The target, a SprT-like domain-containing protein from Polyangium: MLPNLAAEVAFWQNAFGLDDWTIEARHVADLRYPCNDAGAGYPAKGERMAGLCDVDIATKRAWISVQRPRTMKQLRAWPEVVLHEVMHVLGAATRAPGWTIQQEHRTINALVPTLAKARRRTPDLAASAARTLAEAYRRAAVEIAARRVSPNETFVRAAAAMTVTPQSSGSR

The starting binder, a nanobody (VHH): QLQLVESGGGLVQAGGSMRLSCAASRNLFLFIWGWHRQAPGKQRELVAKIASGSAYYADSVKGRFTISRDNTKNTVYLQMNSLKVEDTAVYYCAAVSFEDGEEYWGQGTQVTVSS

This is the structural model for those sequences.
Amino acid sequence: MLPNLAAEVAFWQNAFGLDDWTIEARHVADLRYPCNDAGAGYPAKGERMAGLCDVDIATKRAWISVQRPRTMKQLRAWPEVVLHEVMHVLGAATRAPGWTIQQEHRTINALVPTLAKARRRTPDLAASAARTLAEAYRRAAVEIAARRVSPNETFVRAAAAMTVTPQSSGSR
Amino acid sequence: QLQLVESGGGLVQAGGSMRLSCAASRNLFLFIWGWHRQAPGKQRELVAKIASGSAYYADSVKGRFTISRDNTKNTVYLQMNSLKVEDTAVYYCAAVSFEDGEEYWGQGTQVTVSS
């Protein structure tokens, strides 16, 4: 039975305080990189993708595609894939000058395991952790825009906020 | 169905700048957007690509050309600076759907760079 993608996206959307966004999400039967252009740094056509997020900050709309899980490995990864893609929306909502895609992926990859662990334990732990993380993102974005801190501060503050989250701390 | 119409081409002197536009008949989401070019007697080549958050450029245009999109206007742009005679070509806008791999191409716009 397929996991409920709309419900999981709505959970994280609400927990991150993104209810002013319209997020559309769907499972895709076979999600792969679709281009056959062999440029330096591009994936080959047909390389498997777990998920994809496309955003429009001006209209606060996002589109998420997730590989329909067909194997136990994909099913086990599915919750973290969904979280990863919703975190791209959080990053877009709090985008500040100097923020790069590399910093965004580094931040997401560092934080997804902690949030996913909380999600597996209880919805309340996950929502509390996500709210704390979203507040750290928003605060850092304001200070980066005011040029008081470097763009890396979002990552630093998000990581620090997650280590102080009650009951969802991965520091144990 | 996606229809693409390029505009903004024409004649420009070497060292000059030009901006190409690609108007799409619907929103730009879940596509890889690209600009390609074909000079007389040569094969079509990729110039630039953009998907959400990432852009790629051919080595021959890196640092001089910038691809961008404006979702409120359903338009993809190619800003071309420091133009060279060898940039003379027909420029094509292309889109590839992430969801089914379908490709869509515009009719092309001529760019001529004079010395």
């Amino acid at each position: 039975m397929l996991p409920n993608l709309a419900a999981e996206v709505a959970f994280w959307q609400n927990a991150f305080g993104l209810d002013d966004w319209t997020i559309e999400a769907r499972h895709v039967a076979d999600l792969r990189y679709p281009c056959n252009d062999a440029g330096a740094g591009y994936p080959a056509k047909g390389e498997r993708m777990a998920g994809l997020c496309d955003v429009d900050i001006a209209t606060k709309r996002a589109w998420i595609s997730v590989q329909r899980p067909r194997t136990m490995k994909q099913l086990r990864a599915w919750p973290e894939v969904v979280l990863h893609e919703v975190m791209h929306v959080l990053g877009a909502a709090t985008r500040a000058p100097g923020w790069t895609i590399q910093q965004e992926h580094r931040t997401i990859n560092a934080l997804v395991p902690t949030l996913a662990k909380a999600r597996r334990r209880t919805p309340d732990l996950a929502a509390s952790a996500a709210r704390t993380l979203a507040e750290a993102y928003r605060r850092a974005a304001v200070e980066i825009a005011a040029r008081r801190v470097s763009p890396n501060e979002t990552f630093v503050r998000a990581a620090a906020a997650m280590t102080v989250t009650p009951q969802s701390s991965g520091s144990r | 169905q996606l229809q693409l119409v390029e505009s903004g081409g024409g004649l420009v002197q070497a060292g000059g700048s030009m901006r190409l536009s690609c108007a799409a008949s619907r929103n730009l989401f879940l596509f890889i957007w690209g600009w390609h070019r074909q000079a007389p007697g040569k094969q079509r080549e990729l110039v630039a690509k953009i998907a959400s958050g990432s852009a790629y450029y051919a080595d021959s245009v890196k640092g001089r050309f910038t691809i961008s999109r404006d979702n409120t206007k359903n338009t993809v742009y190619l800003q071309m600076n420091s133009l060279k005679v060898e940039d003379t070509a027909v420029y094509y806008c292309a889109a590839v759907s992430f969801e089914d791999g379908e490709e869509y191409w515009g009719q092309g716009t001529q760019v001529t760079v004079s010395s």

The site combined target strands, carrying L52, D54 and W63, with a loop region running through P34, D37 and Y42. With each chain numbered sequentially, binder F29 and L30 in CDR1 lay against the strands, while binder I32, V96 and F98 gathered around target P34. Binder K49, R69 and E99 formed salt bridges with target D37, D54 and R26, respectively. All structures and binding outcomes here were computed, not measured.

## Trial 1: L30G

Binder L30 had rested against target L52 and W63, with a backbone hydrogen bond to D54. In the prediction, the L30G change seemed to help greatly, and the variant became the incumbent. Glycine only grazed target D54 and W63, but binder F29 gained contact with target R61. Removing the side chain may have relieved crowding or let CDR1 bend more favorably.

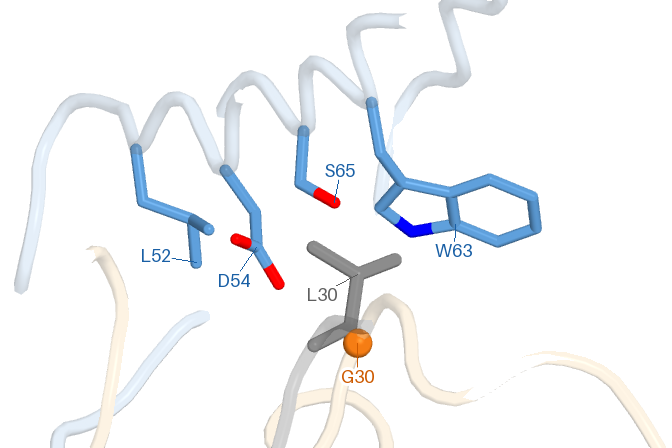
L30G beside target L52, D54 and W63, with the old side chain gray, the new residue orange and target residues blue. Only one of the repeated predictions is pictured each time, with dashes for its possible hydrogen bonds; the text goes by what most predictions agree on, which may be fewer bonds.

## Trial 2: S54R

S54R modified a CDR2 serine that had contacted target Y42. Predicted affinity held about steady, so the incumbent stayed. The arginine reached target I101 instead, perhaps trading one modest contact for another.

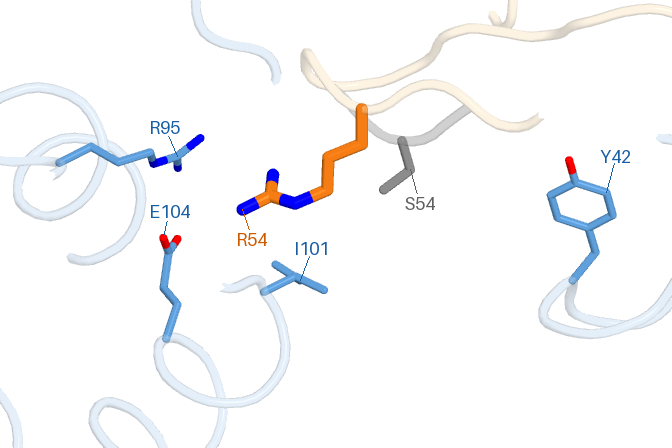
S54R with target Y42, R95, I101 and E104.

## Trial 3: N27E

Binder N27, in CDR1, had only brushed target R61. Our model suggested that N27E severely hindered recognition, and it was dropped. The glutamate formed a salt bridge with target R61 but also sat near target E24. Repulsion between the acids may have outweighed the new pairing.

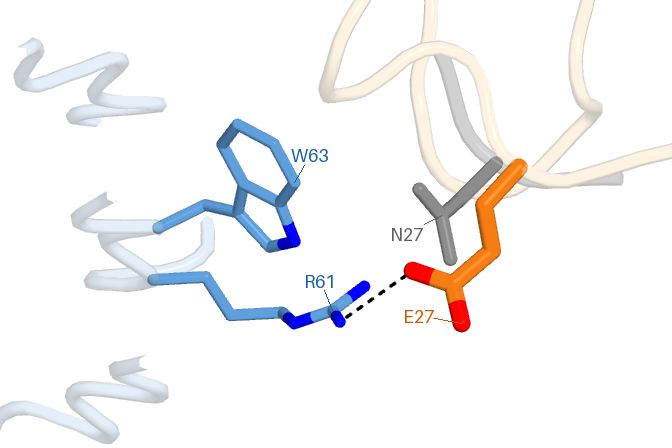
N27E with target R61 and W63.

## Trial 4: S52Y/A55W

In CDR2, binder S52 had hydrogen-bonded to the backbone of target C53, while binder A55 had skimmed target Y42. When evaluated, S52Y/A55W was predicted to bind far more weakly than the incumbent. Tyrosine lay against target C53 and D54 without the hydrogen bond, and tryptophan still scarcely reached target Y42. Exchanging a polar bond for bulk was a plausible cost, although neither mutation was tested alone.

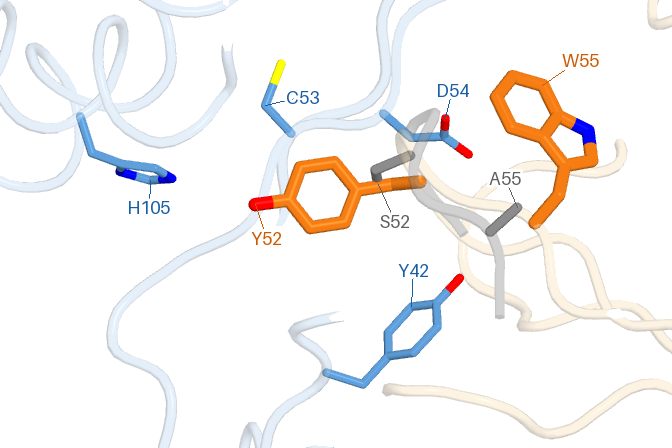
S52Y/A55W with target Y42, C53 and D54.

## Trial 5: G30K

Binder G30 had made only glancing contact with target D54 and W63. One would have expected the G30K variant to bind much more weakly than the incumbent. Lysine paired with target E24, contacted W63 and made a backbone hydrogen bond to D54. However, the binder shifted, and despite gains elsewhere its F98 lost target Y33, P34 and M49. Accommodating lysine apparently cost valuable CDR3 packing.

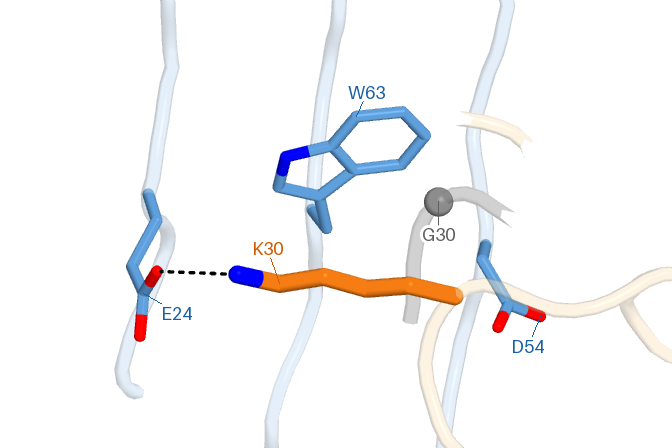
G30K with target E24, D54 and W63.

## Trial 6: K49E/V96I

Binder K49 in CDR2 had formed a salt bridge with target D37, and V96 in CDR3 had sat against target P34 and C35. The K49E/V96I change seemed to hurt predicted binding badly. The variant could not be placed reliably on the target. Putting an acid opposite target D37 was a likely problem, but crowding by isoleucine could not be excluded.

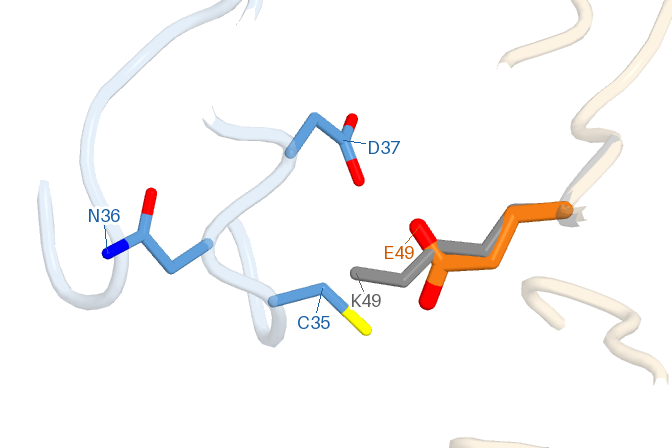
K49E laid onto the earlier design's pose, with target C35, N36 and D37.

## Trial 7: Y56F

Y56F removed the hydroxyl from a CDR2 tyrosine that had lightly touched target D37 and Y42. Computed affinity was essentially unchanged, and the incumbent kept tyrosine. Phenylalanine merely brushed target A38, suggesting that neither ring contributed much in this setting.

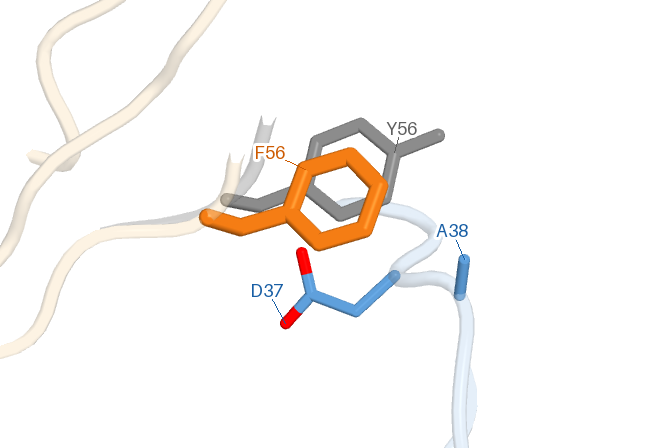
Y56F with target D37 and A38.

## Trial 8: G30F

G30F put an aromatic ring where the binder's glycine had grazed target D54 and W63. Our model suggested that this strongly hindered recognition. No dependable binding geometry emerged, but leucine, lysine and phenylalanine had all fared far worse than glycine, consistent with limited room or a need for backbone flexibility.

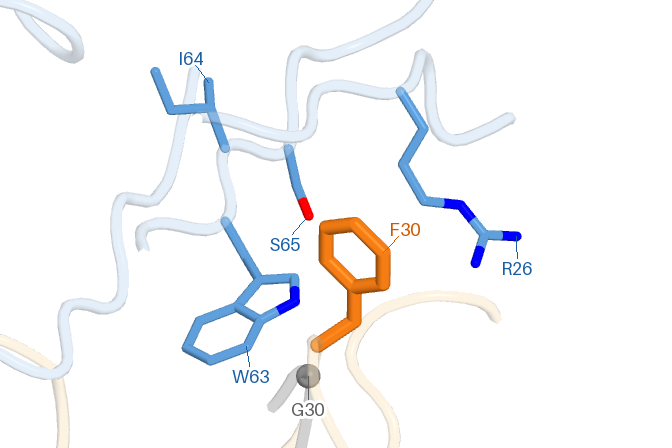
G30F with target R26, W63 and S65.

## Trial 9: F29Y/S52E

Binder F29 had nestled among target D54, D56, R61 and W63, and binder S52 had bonded to the backbone of target C53. On evaluation, F29Y/S52E was predicted to bind far more weakly than the incumbent. Its placement was too uncertain to read contacts, so this pair alone could not separate the effects of the added hydroxyl and the added charge.

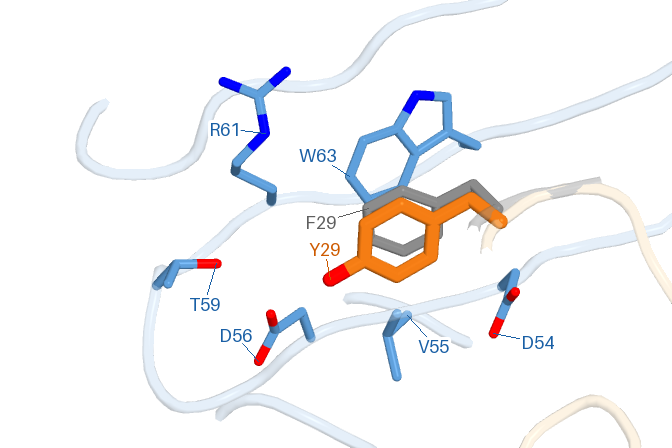
F29Y with target D54, D56, T59, R61 and W63.

## Trial 10: F29Y

F29Y alone altered the same binder ring beside target D54, D56, R61 and W63. One would have expected this variant to bind much more weakly than the incumbent. Again no reliable pose emerged. The hydroxyl was thus sufficient for a large loss, perhaps because it lacked room or a hydrogen-bond partner. The separate effect of S52E remained unknown.

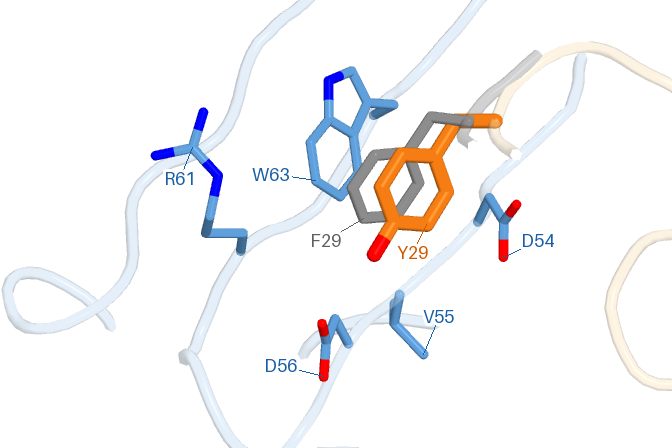
F29Y with target D54, V55, D56, R61 and W63.

## Trial 11: A51F

Binder A51, in CDR2, had made no consistent contact with the target. The A51F change seemed to help predicted binding, and it joined L30G in the incumbent. The ring settled against target L52 and D54. Binder E103 gained a salt bridge with target K45, while binder S52 lost its bond to target C53. Covering the hydrophobic target L52 probably helped outweigh that loss.

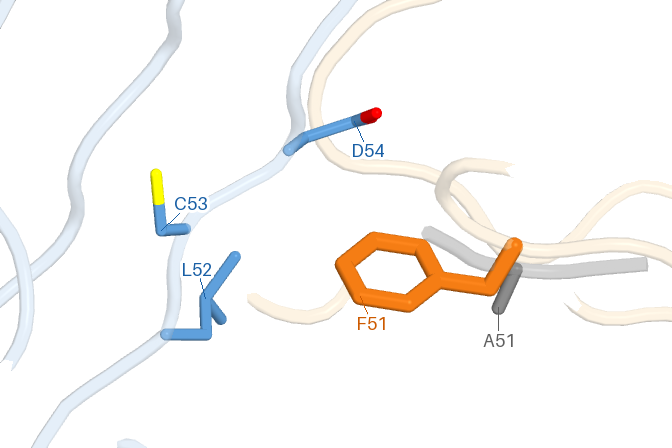
A51F with target L52, C53 and D54.

## Trial 12: S54R/Y56D

S54R/Y56D modified CDR2, where S54 now lacked a stable contact and Y56 lay against target A40 and Y42. Predicted affinity rose, and both mutations entered the incumbent. Binder D56 contacted and hydrogen-bonded to target Y42, while binder R54 met target I101 despite the nearby positive charge of target R95. Binder E99 also gained a hydrogen bond to target W63. The earlier neutral result for S54R hinted that aspartate mattered, but that test had lacked A51F, so the credit stayed with the pair.

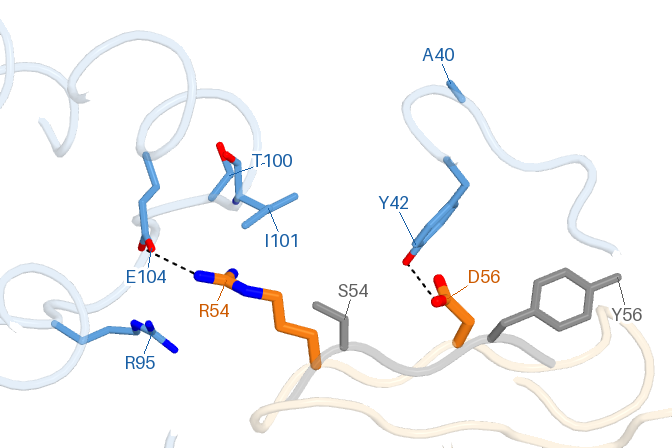
S54R/Y56D with target A40, Y42, R95 and I101.

## Trial 13: S52L

Binder S52 now sat against target D54, made a backbone hydrogen bond to it, and also bonded to the backbone of target V55. Our model suggested that S52L greatly hindered recognition. Leucine still touched target D54 but made neither bond. Binder G30 lost its own bond to target D54, and binder F51 moved from target L52 and D54 to Y33 and Y42. A small polar residue seemed necessary for sitting close to this strand.

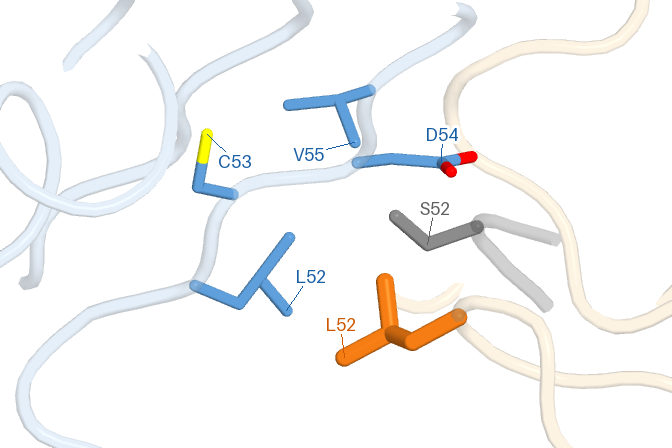
S52L with target L52, C53, D54 and V55.

## Trial 14: S52F/R54S

Binder S52 had bonded to target D54 and V55, and binder R54 had contacted target I101 near R95. Once evaluated, S52F/R54S was predicted to bind far more weakly than the incumbent. Phenylalanine covered target L52, C53 and D54, and the restored serine hydrogen-bonded to target Y42. Despite gains in CDR3, binder G30 and F51 lost the same strand contacts as with S52L. That resemblance implicated bulk at binder position 52, without ruling out R54S.

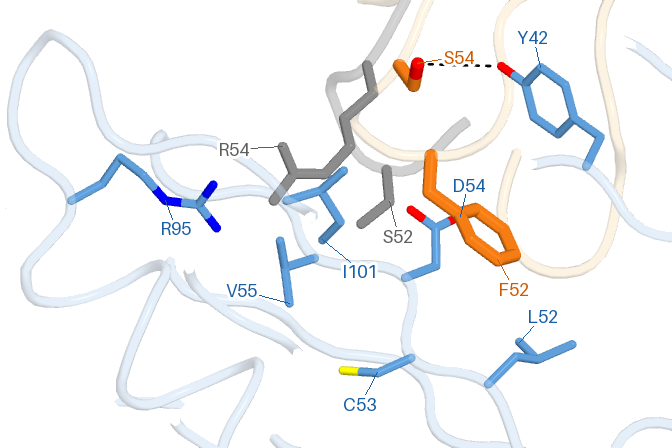
S52F/R54S with target Y42, L52, C53, D54 and I101.

## Trial 15: F51L/D56Y

Binder F51 had covered target L52 and D54, and binder D56 had hydrogen-bonded to target Y42. One would have expected F51L/D56Y to bind much more weakly than the incumbent. Leucine retained only target L52, and tyrosine found no lasting partner. Other contacts rearranged, with binder G30 and F98 losing backbone hydrogen bonds. Reduced packing and lost bonds probably contributed, but the blame could not be divided between the mutations.

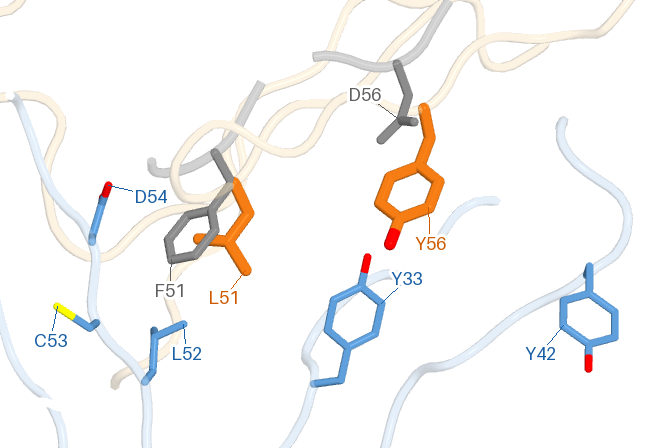
F51L/D56Y with target Y42, L52 and D54.

## What the predictions favored

The best design carried L30G/A51F/S54R/Y56D. It was predicted to bind far better than the start, through a confidently modelled interface.

Its sequence: QLQLVESGGGLVQAGGSMRLSCAASRNLFGFIWGWHRQAPGKQRELVAKIFSGRADYADSVKGRFTISRDNTKNTVYLQMNSLKVEDTAVYYCAAVSFEDGEEYWGQGTQVTVSS

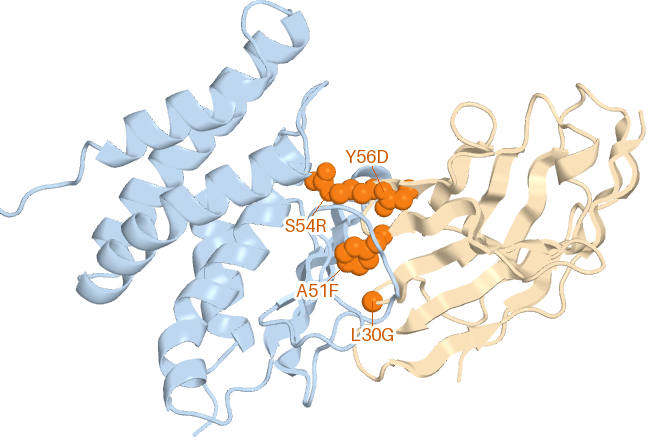
The whole final complex, with the target pale blue, the binder pale orange and side chains that differ from the start as orange spheres.

Along the target strands, the predictions favored a binder that paired aromatic rings with small residues: phenylalanine at 29 beside glycine at 30, and phenylalanine at 51 beside a hydrogen-bonding serine at 52. They also favored binder R54 and D56 together, facing target I101 and Y42. The best design kept hydrophobic I32, V96 and F98 around target P34, and positive K49 and R69 opposite target D37 and D54, although none of these five was varied alone.

The predictions argued against bulk at binder positions 30 and 52, a hydroxyl on the ring at 29, an acid at 27 and, less certainly, charge reversal at 49. A new salt bridge was not enough when it brought like charges together or displaced existing packing.